Scientist: The target is a bacterial YbjN domain-containing protein: MSDMDLFDDISNPLDSVEEVLHGNEWVYDRPTDSEIIVQASSQRSHYRMTFLWQEEYGAMQFFCEMDEIIPKKRMDMAGRTLRKINERLWLGHFDLPAEARTPVFRYTCLFRGAQTSGIEHVEDIVEIAMAECERFHNVFALLATAPSLTDDIIDLVMTDHGGAA

The starting binder is a nanobody, numbered sequentially along its chain: QVQLQESGGGLVQAGGSLRLSCAASGRTFDLIRVGWFRQAPGKEREFVAAVSWWLTSKYNADSVKGRFTISRDNAKNTVSLQMNSLKPEDTAVYYCAARPAGEPSLSEYGYWGQGTQVTVSS

Colleague: Nothing here is measured; every structure and effect on binding is a prediction.

Scientist: The first trial changes binder Thr56 to Ser, in CDR2. Is that positive, negative or null for affinity?

Colleague: Positive, by prediction, so Ser56 enters the parent sequence, the best design so far. Threonine hydrogen-bonds to target Asn24, whereas serine only grazes Asn24 and Glu127. However, binder Ser57 gains a hydrogen bond to target Asn24, and binder Leu55 reaches target Val20. The smaller residue may let its neighbours settle, although binder Asp30 loses contact with target Arg135.

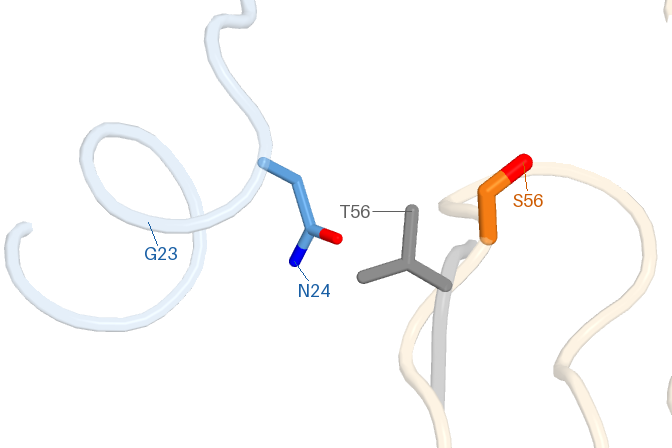
Thr56 to Ser near target Gly23 and Asn24, with the old side chain gray, the new one orange and target residues blue. Throughout, dashed lines are the polar contacts of just the one model drawn; a bond that most other predictions lack is treated as absent in the text.

Scientist: How would you characterise binder Trp54 to Phe, also in CDR2?

Colleague: Impaired binding is predicted. Both rings lie against target Glu127, Met130 and Glu134, but phenylalanine trades Ser42 for Ala131. The larger tryptophan probably spans this surface better, and it stays.

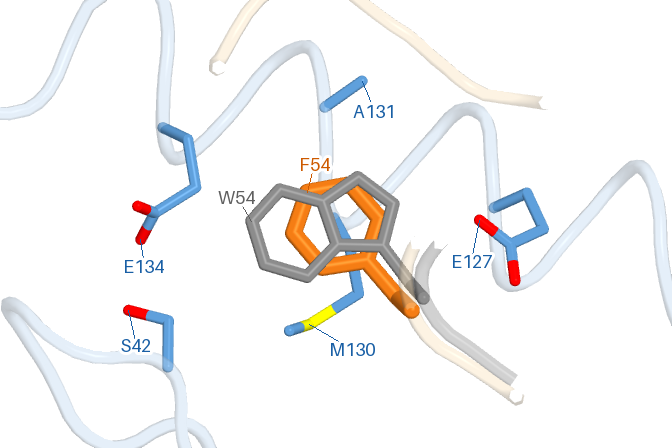
Trp54 to Phe among target Ser42, Glu127, Met130, Ala131 and Glu134.

Scientist: Is binding gained or reduced with the neighbouring Leu55 to Lys?

Colleague: Greatly reduced, as modelled. Leucine nestles among target Val20, Trp26, Glu123, Val126 and Glu127, while the lysine variant cannot be placed reliably. Burying a charge in this partly hydrophobic patch is probably costly, despite the nearby acids.

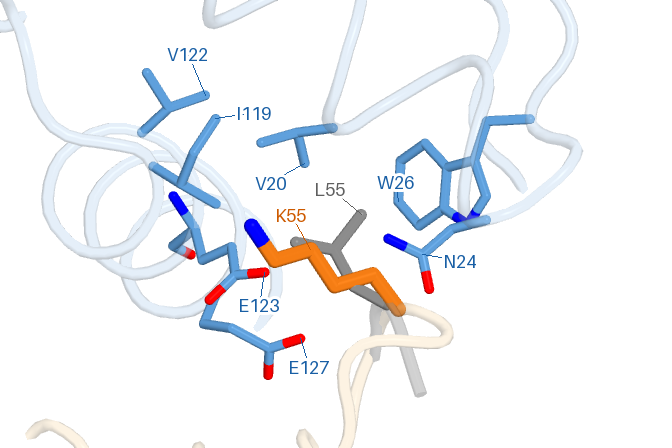
Leu55 to Lys, overlaid on the earlier pose, near target Val20, Trp26, Glu123 and Glu127.

Scientist: Binder Arg27 to Lys, in CDR1: keep or toss?

Colleague: Either, since predicted binding is about the same; the parent sequence retains arginine. Lysine preserves a hydrogen bond to the backbone of target Asp160. It loses contact with target His161 but avoids the like charge of Arg135, and those effects may cancel.

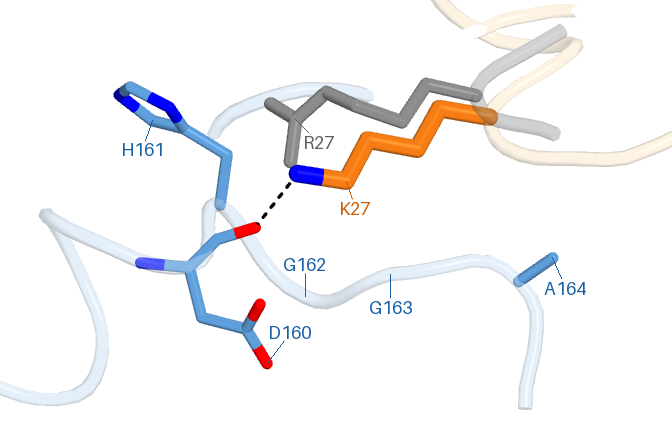
Arg27 to Lys beside target Asp160, His161 and Gly162.

Scientist: True or false: binder Tyr59 to Met, in CDR2, would outperform the parent sequence.

Colleague: False, it is expected to underperform. Tyrosine rests against target Glu123 and hydrogen-bonds to it. Methionine, lacking both ring and hydroxyl, finds no lasting contact.

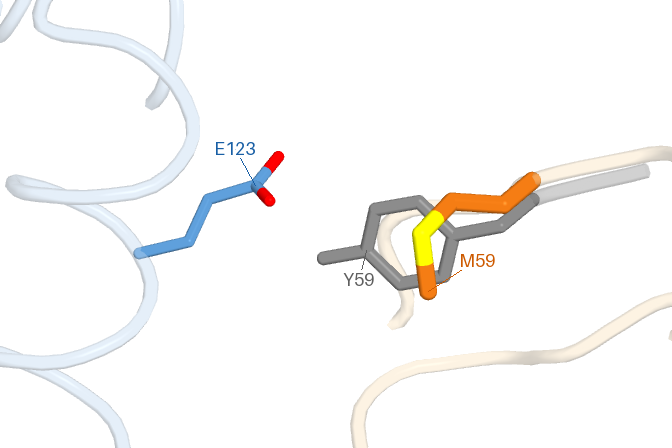
Tyr59 to Met beside target Glu123.

Scientist: How do you rate binder Gly102 to Ser, in CDR3, for affinity?

Colleague: Positive in the predictions, and Ser102 is carried forward. Both residues merely brush target Trp90, so the contacts don't explain the gain. Serine might make the loop less flexible.

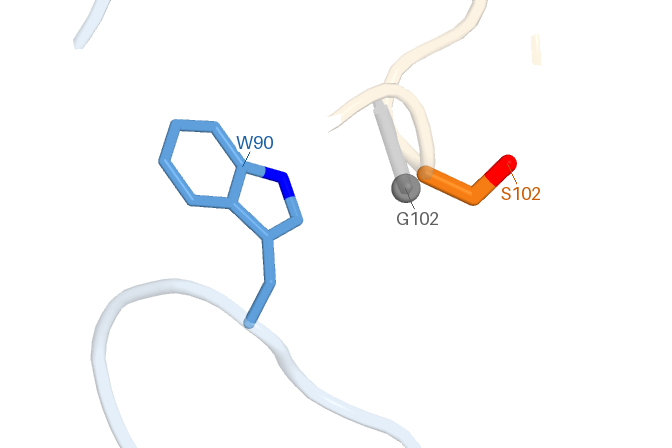
Gly102 to Ser beside target Trp90.

Scientist: Characterise a pair of binder substitutions: Ser57 to Asp in CDR2 and Pro104 to Tyr in CDR3.

Colleague: Severely impaired binding is predicted. Serine hydrogen-bonds to target Asn24 and Glu123; aspartate still bonds to Asn24 but puts a negative charge beside Glu123. Tyrosine makes fuller contact with target Trp90 than proline does, and binder Arg33 and Ser52 gain contacts with target Glu123. Repulsion plausibly outweighs these additions, though the trial isolates neither substitution.

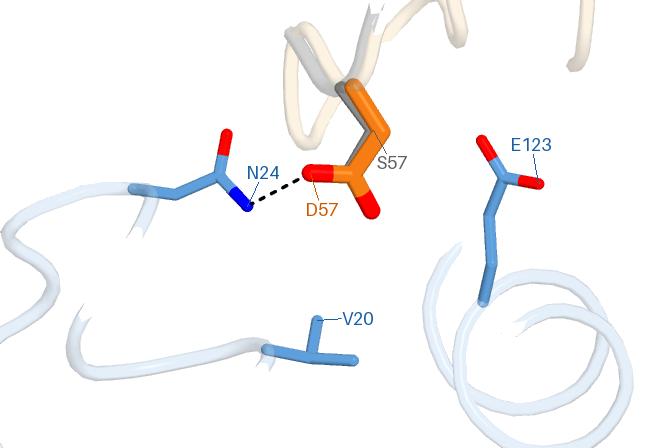
Ser57 to Asp near target Val20, Asn24 and Glu123.

Scientist: With Ser102 now in the binder, is binding gained or reduced by Leu55 to Lys?

Colleague: Sharply reduced again, by prediction. Leucine's fit against target Val20, Trp26 and Val126 gives way to an uncertain binding arrangement. The CDR3 change does not appear to make lysine tolerable here.

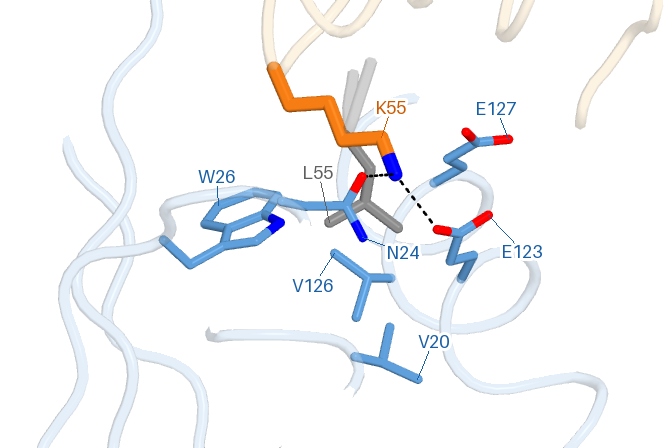
Leu55 to Lys among target Val20, Trp26, Glu123 and Val126.

Scientist: Ala101 to Met with Ser102 to Asn, in the binder's CDR3: keep or toss?

Colleague: Toss; computed binding worsens greatly. Methionine reaches target Ala131 and Glu132, but alanine's backbone hydrogen bond to target Trp90 disappears, as does serine's light touch there. The loop may be losing its hold on Trp90, through either substitution or both.

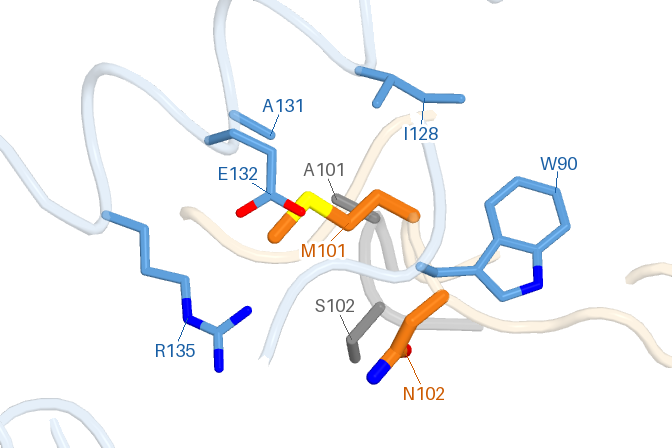
Ala101 to Met and Ser102 to Asn near target Trp90, Ala131 and Glu132.

Scientist: True or false: binder Phe29 to Asp, in CDR1, would beat the parent sequence.

Colleague: False, it is predicted to bind less well. Phenylalanine lies against target Glu134 and Arg135, while aspartate instead forms a salt bridge with target Arg44. That charge pair probably cannot repay the lost ring packing.

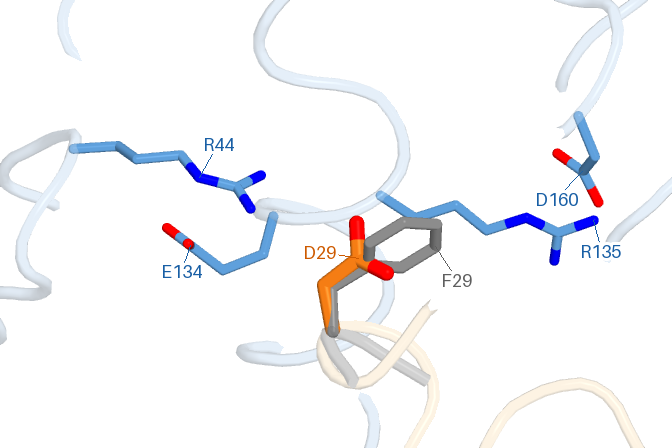
Phe29 to Asp near target Arg44, Glu134 and Arg135.

Scientist: Rate binder Leu55 to Phe: positive, negative or null?

Colleague: Strongly negative for predicted affinity. Leucine fits against target Val20, Trp26 and Val126, but no dependable complex emerges with phenylalanine. Together with lysine, this suggests that the site selects for shape as well as hydrophobicity.

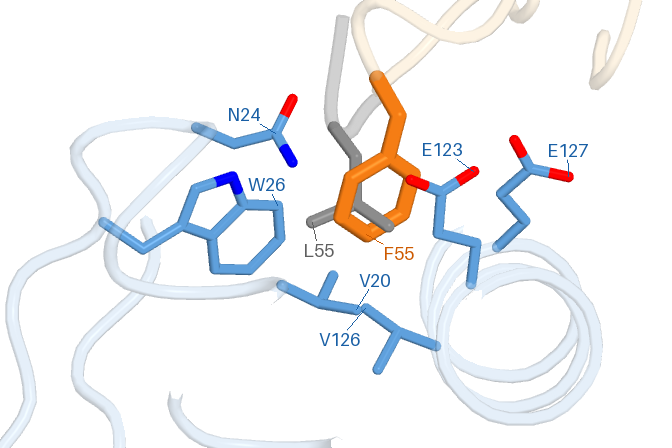
Leu55 to Phe among target Val20, Trp26, Val126 and Glu127.

Scientist: What is the outcome of binder Ser57 to Asn with Glu103 to Phe, in CDR2 and CDR3?

Colleague: Essentially unchanged binding is predicted, and neither is adopted. Asparagine still hydrogen-bonds to target Glu123 but swaps Asn24 for the Val20 backbone. Phenylalanine leans on target Trp90, which glutamate only skims. Elsewhere, binder Arg33 gains a salt bridge to target Glu123, while binder Leu55 loses target Val20. Such exchanges may balance out.

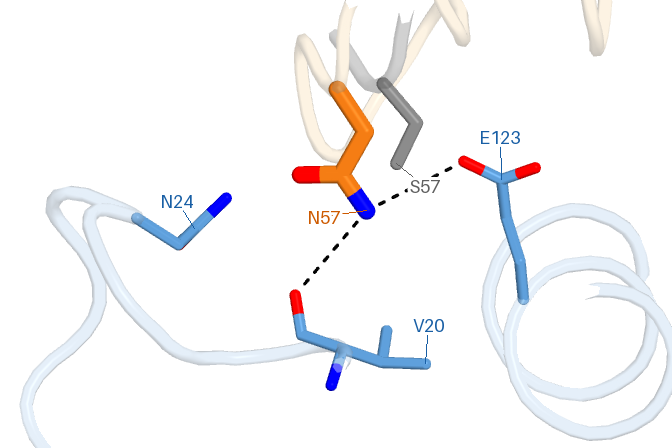
Ser57 to Asn near target Val20, Asn24 and Glu123.

Scientist: Is binding gained or reduced when binder Arg27 to Lys accompanies Trp53 to Pro, in CDR2?

Colleague: Much reduced, as modelled. Lysine has no stable contact, and proline touches target Glu127 without tryptophan's backbone hydrogen bond to it. The binder shifts, its Phe29 leaving target Arg135 and its Ile32 leaving target Glu127 and Ile128. Since Arg27 to Lys alone is neutral in an earlier parent sequence, suspicion falls on proline, which restricts the backbone and has no amide hydrogen to donate.

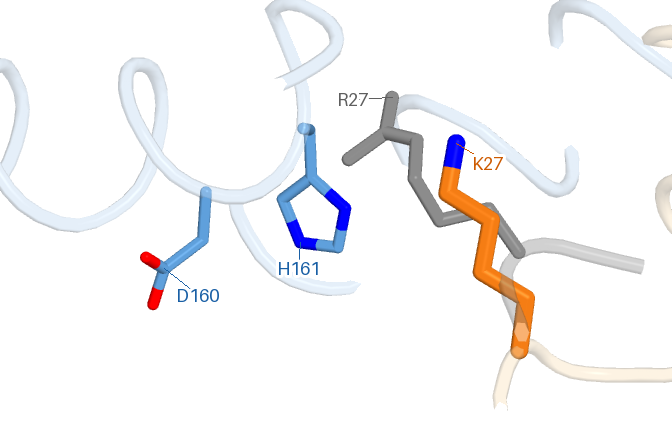
Arg27 to Lys beside target Asp160 and His161.

Scientist: Binder Ser52 to Tyr, in CDR2: keep or toss?

Colleague: Either; computed binding hardly moves, so serine stays. Serine hydrogen-bonds to target Glu127, whereas tyrosine bonds to Asp124 and lies along Glu123 and Glu127. There seems to be room for the ring, but no net benefit.

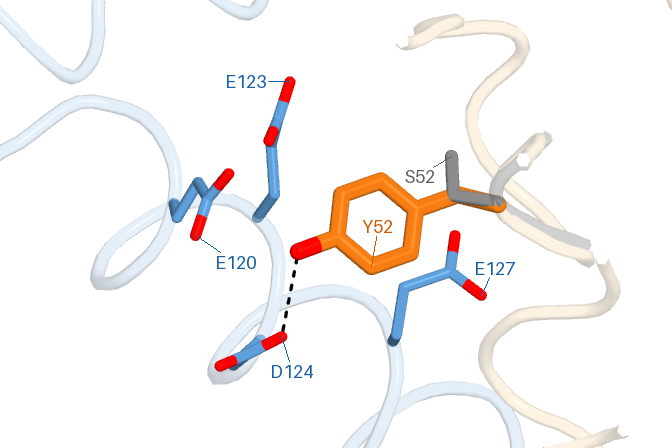
Ser52 to Tyr near target Glu120, Glu123, Asp124 and Glu127.

Scientist: True or false: binder Phe29 to Arg would outperform the parent sequence.

Colleague: False, weaker binding is expected. In place of the ring's packing on target Glu134 and Arg135, arginine forms a salt bridge with Glu134 but presses against the like-charged target Arg44. With both charges disfavoured, this mixed-charge surface may prefer a neutral ring.

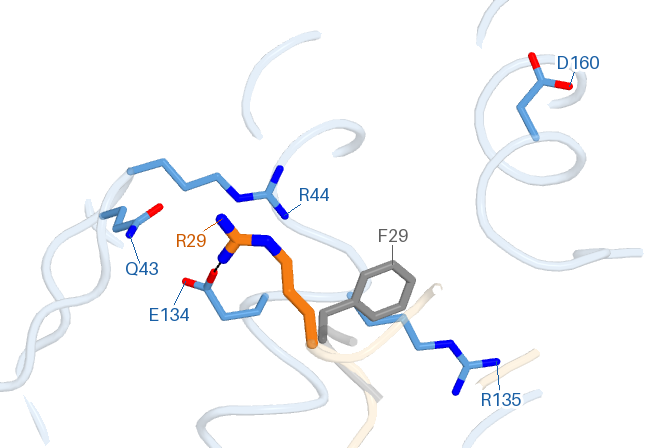
Phe29 to Arg near target Arg44, Glu134 and Arg135.

Scientist: How do you rate binder Ser57 to Arg in CDR2 with Leu106 to Thr in CDR3?

Colleague: Positive for predicted affinity, and both join the parent sequence. Arginine gives up serine's bonds to target Asn24, but forms a salt bridge with Glu123, lies against Val20 and hydrogen-bonds to the Glu19 backbone. Binder Arg33 also gains a salt bridge to target Glu123. Threonine loses leucine's contacts with target Trp90 and Asp124. Arginine suits this acidic patch, although its contribution cannot be separated from threonine's.

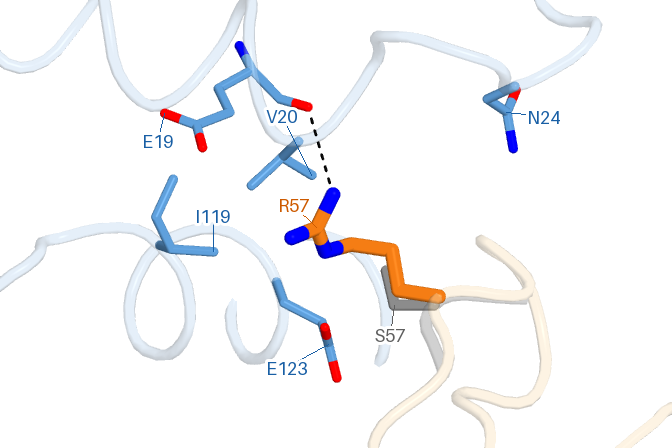
Ser57 to Arg near target Glu19, Val20, Asn24 and Glu123.

Scientist: Characterise binder Asp30 to Gly, in CDR1.

Colleague: Heavily impaired binding is predicted. Aspartate has no persistent target contact and glycine only grazes target Ala131, so local contacts don't explain it. Glycine may loosen the loop and disturb others: binder Trp54 loses target Trp26, and binder Leu55 loses its backbone hydrogen bond to target Asn24.

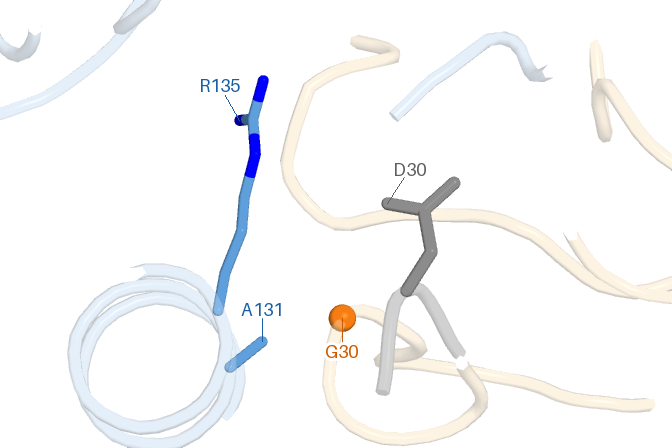
Asp30 to Gly near target Ala131 and Arg135.

Scientist: Which design is best overall?

Colleague: The one combining Thr56 to Ser, Ser57 to Arg, Gly102 to Ser and Leu106 to Thr. It has a confidently modelled interface and is predicted to bind far better than the start: QVQLQESGGGLVQAGGSLRLSCAASGRTFDLIRVGWFRQAPGKEREFVAAVSWWLSRKYNADSVKGRFTISRDNAKNTVSLQMNSLKPEDTAVYYCAARPASEPSTSEYGYWGQGTQVTVSS

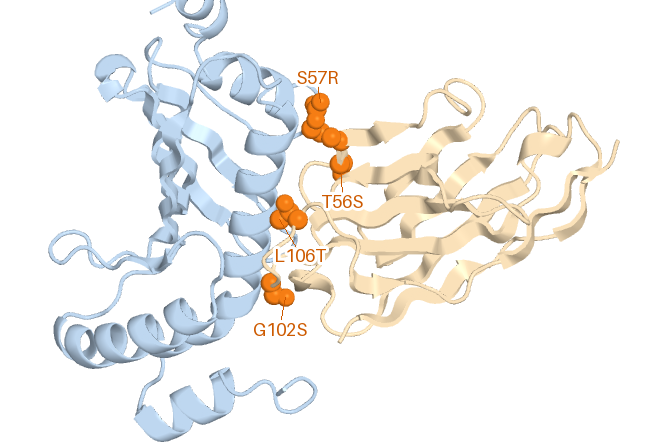
The final complex, with the target pale blue, the binder pale orange and side chains that differ from the start as orange spheres.

Scientist: What does this target want from a binder?

Colleague: The predictions favour an interface centred on CDR2. Binder position 55 wants leucine against target Val20, Trp26 and Val126, and position 54 wants a broad tryptophan reaching target Ser42 and Met130. The target's acidic helix, carrying Glu123, Asp124 and Glu127, is met by positive charges and hydrogen-bond donors: binder Arg33, Arg57, Ser52, Tyr59 and the Trp53 backbone. Beyond that, the predictions favour binder Phe29 against target Arg135, binder Ala101 and Pro104 against target Trp90, and serines at binder positions 56 and 102.

In the binder, they argue against lysine or phenylalanine at 55, either charge at 29, methionine at 59 and glycine at 30. Less certainly, because the evidence comes from paired substitutions, they also disfavour an acid at 57, proline at 53 and larger residues at 101 and 102.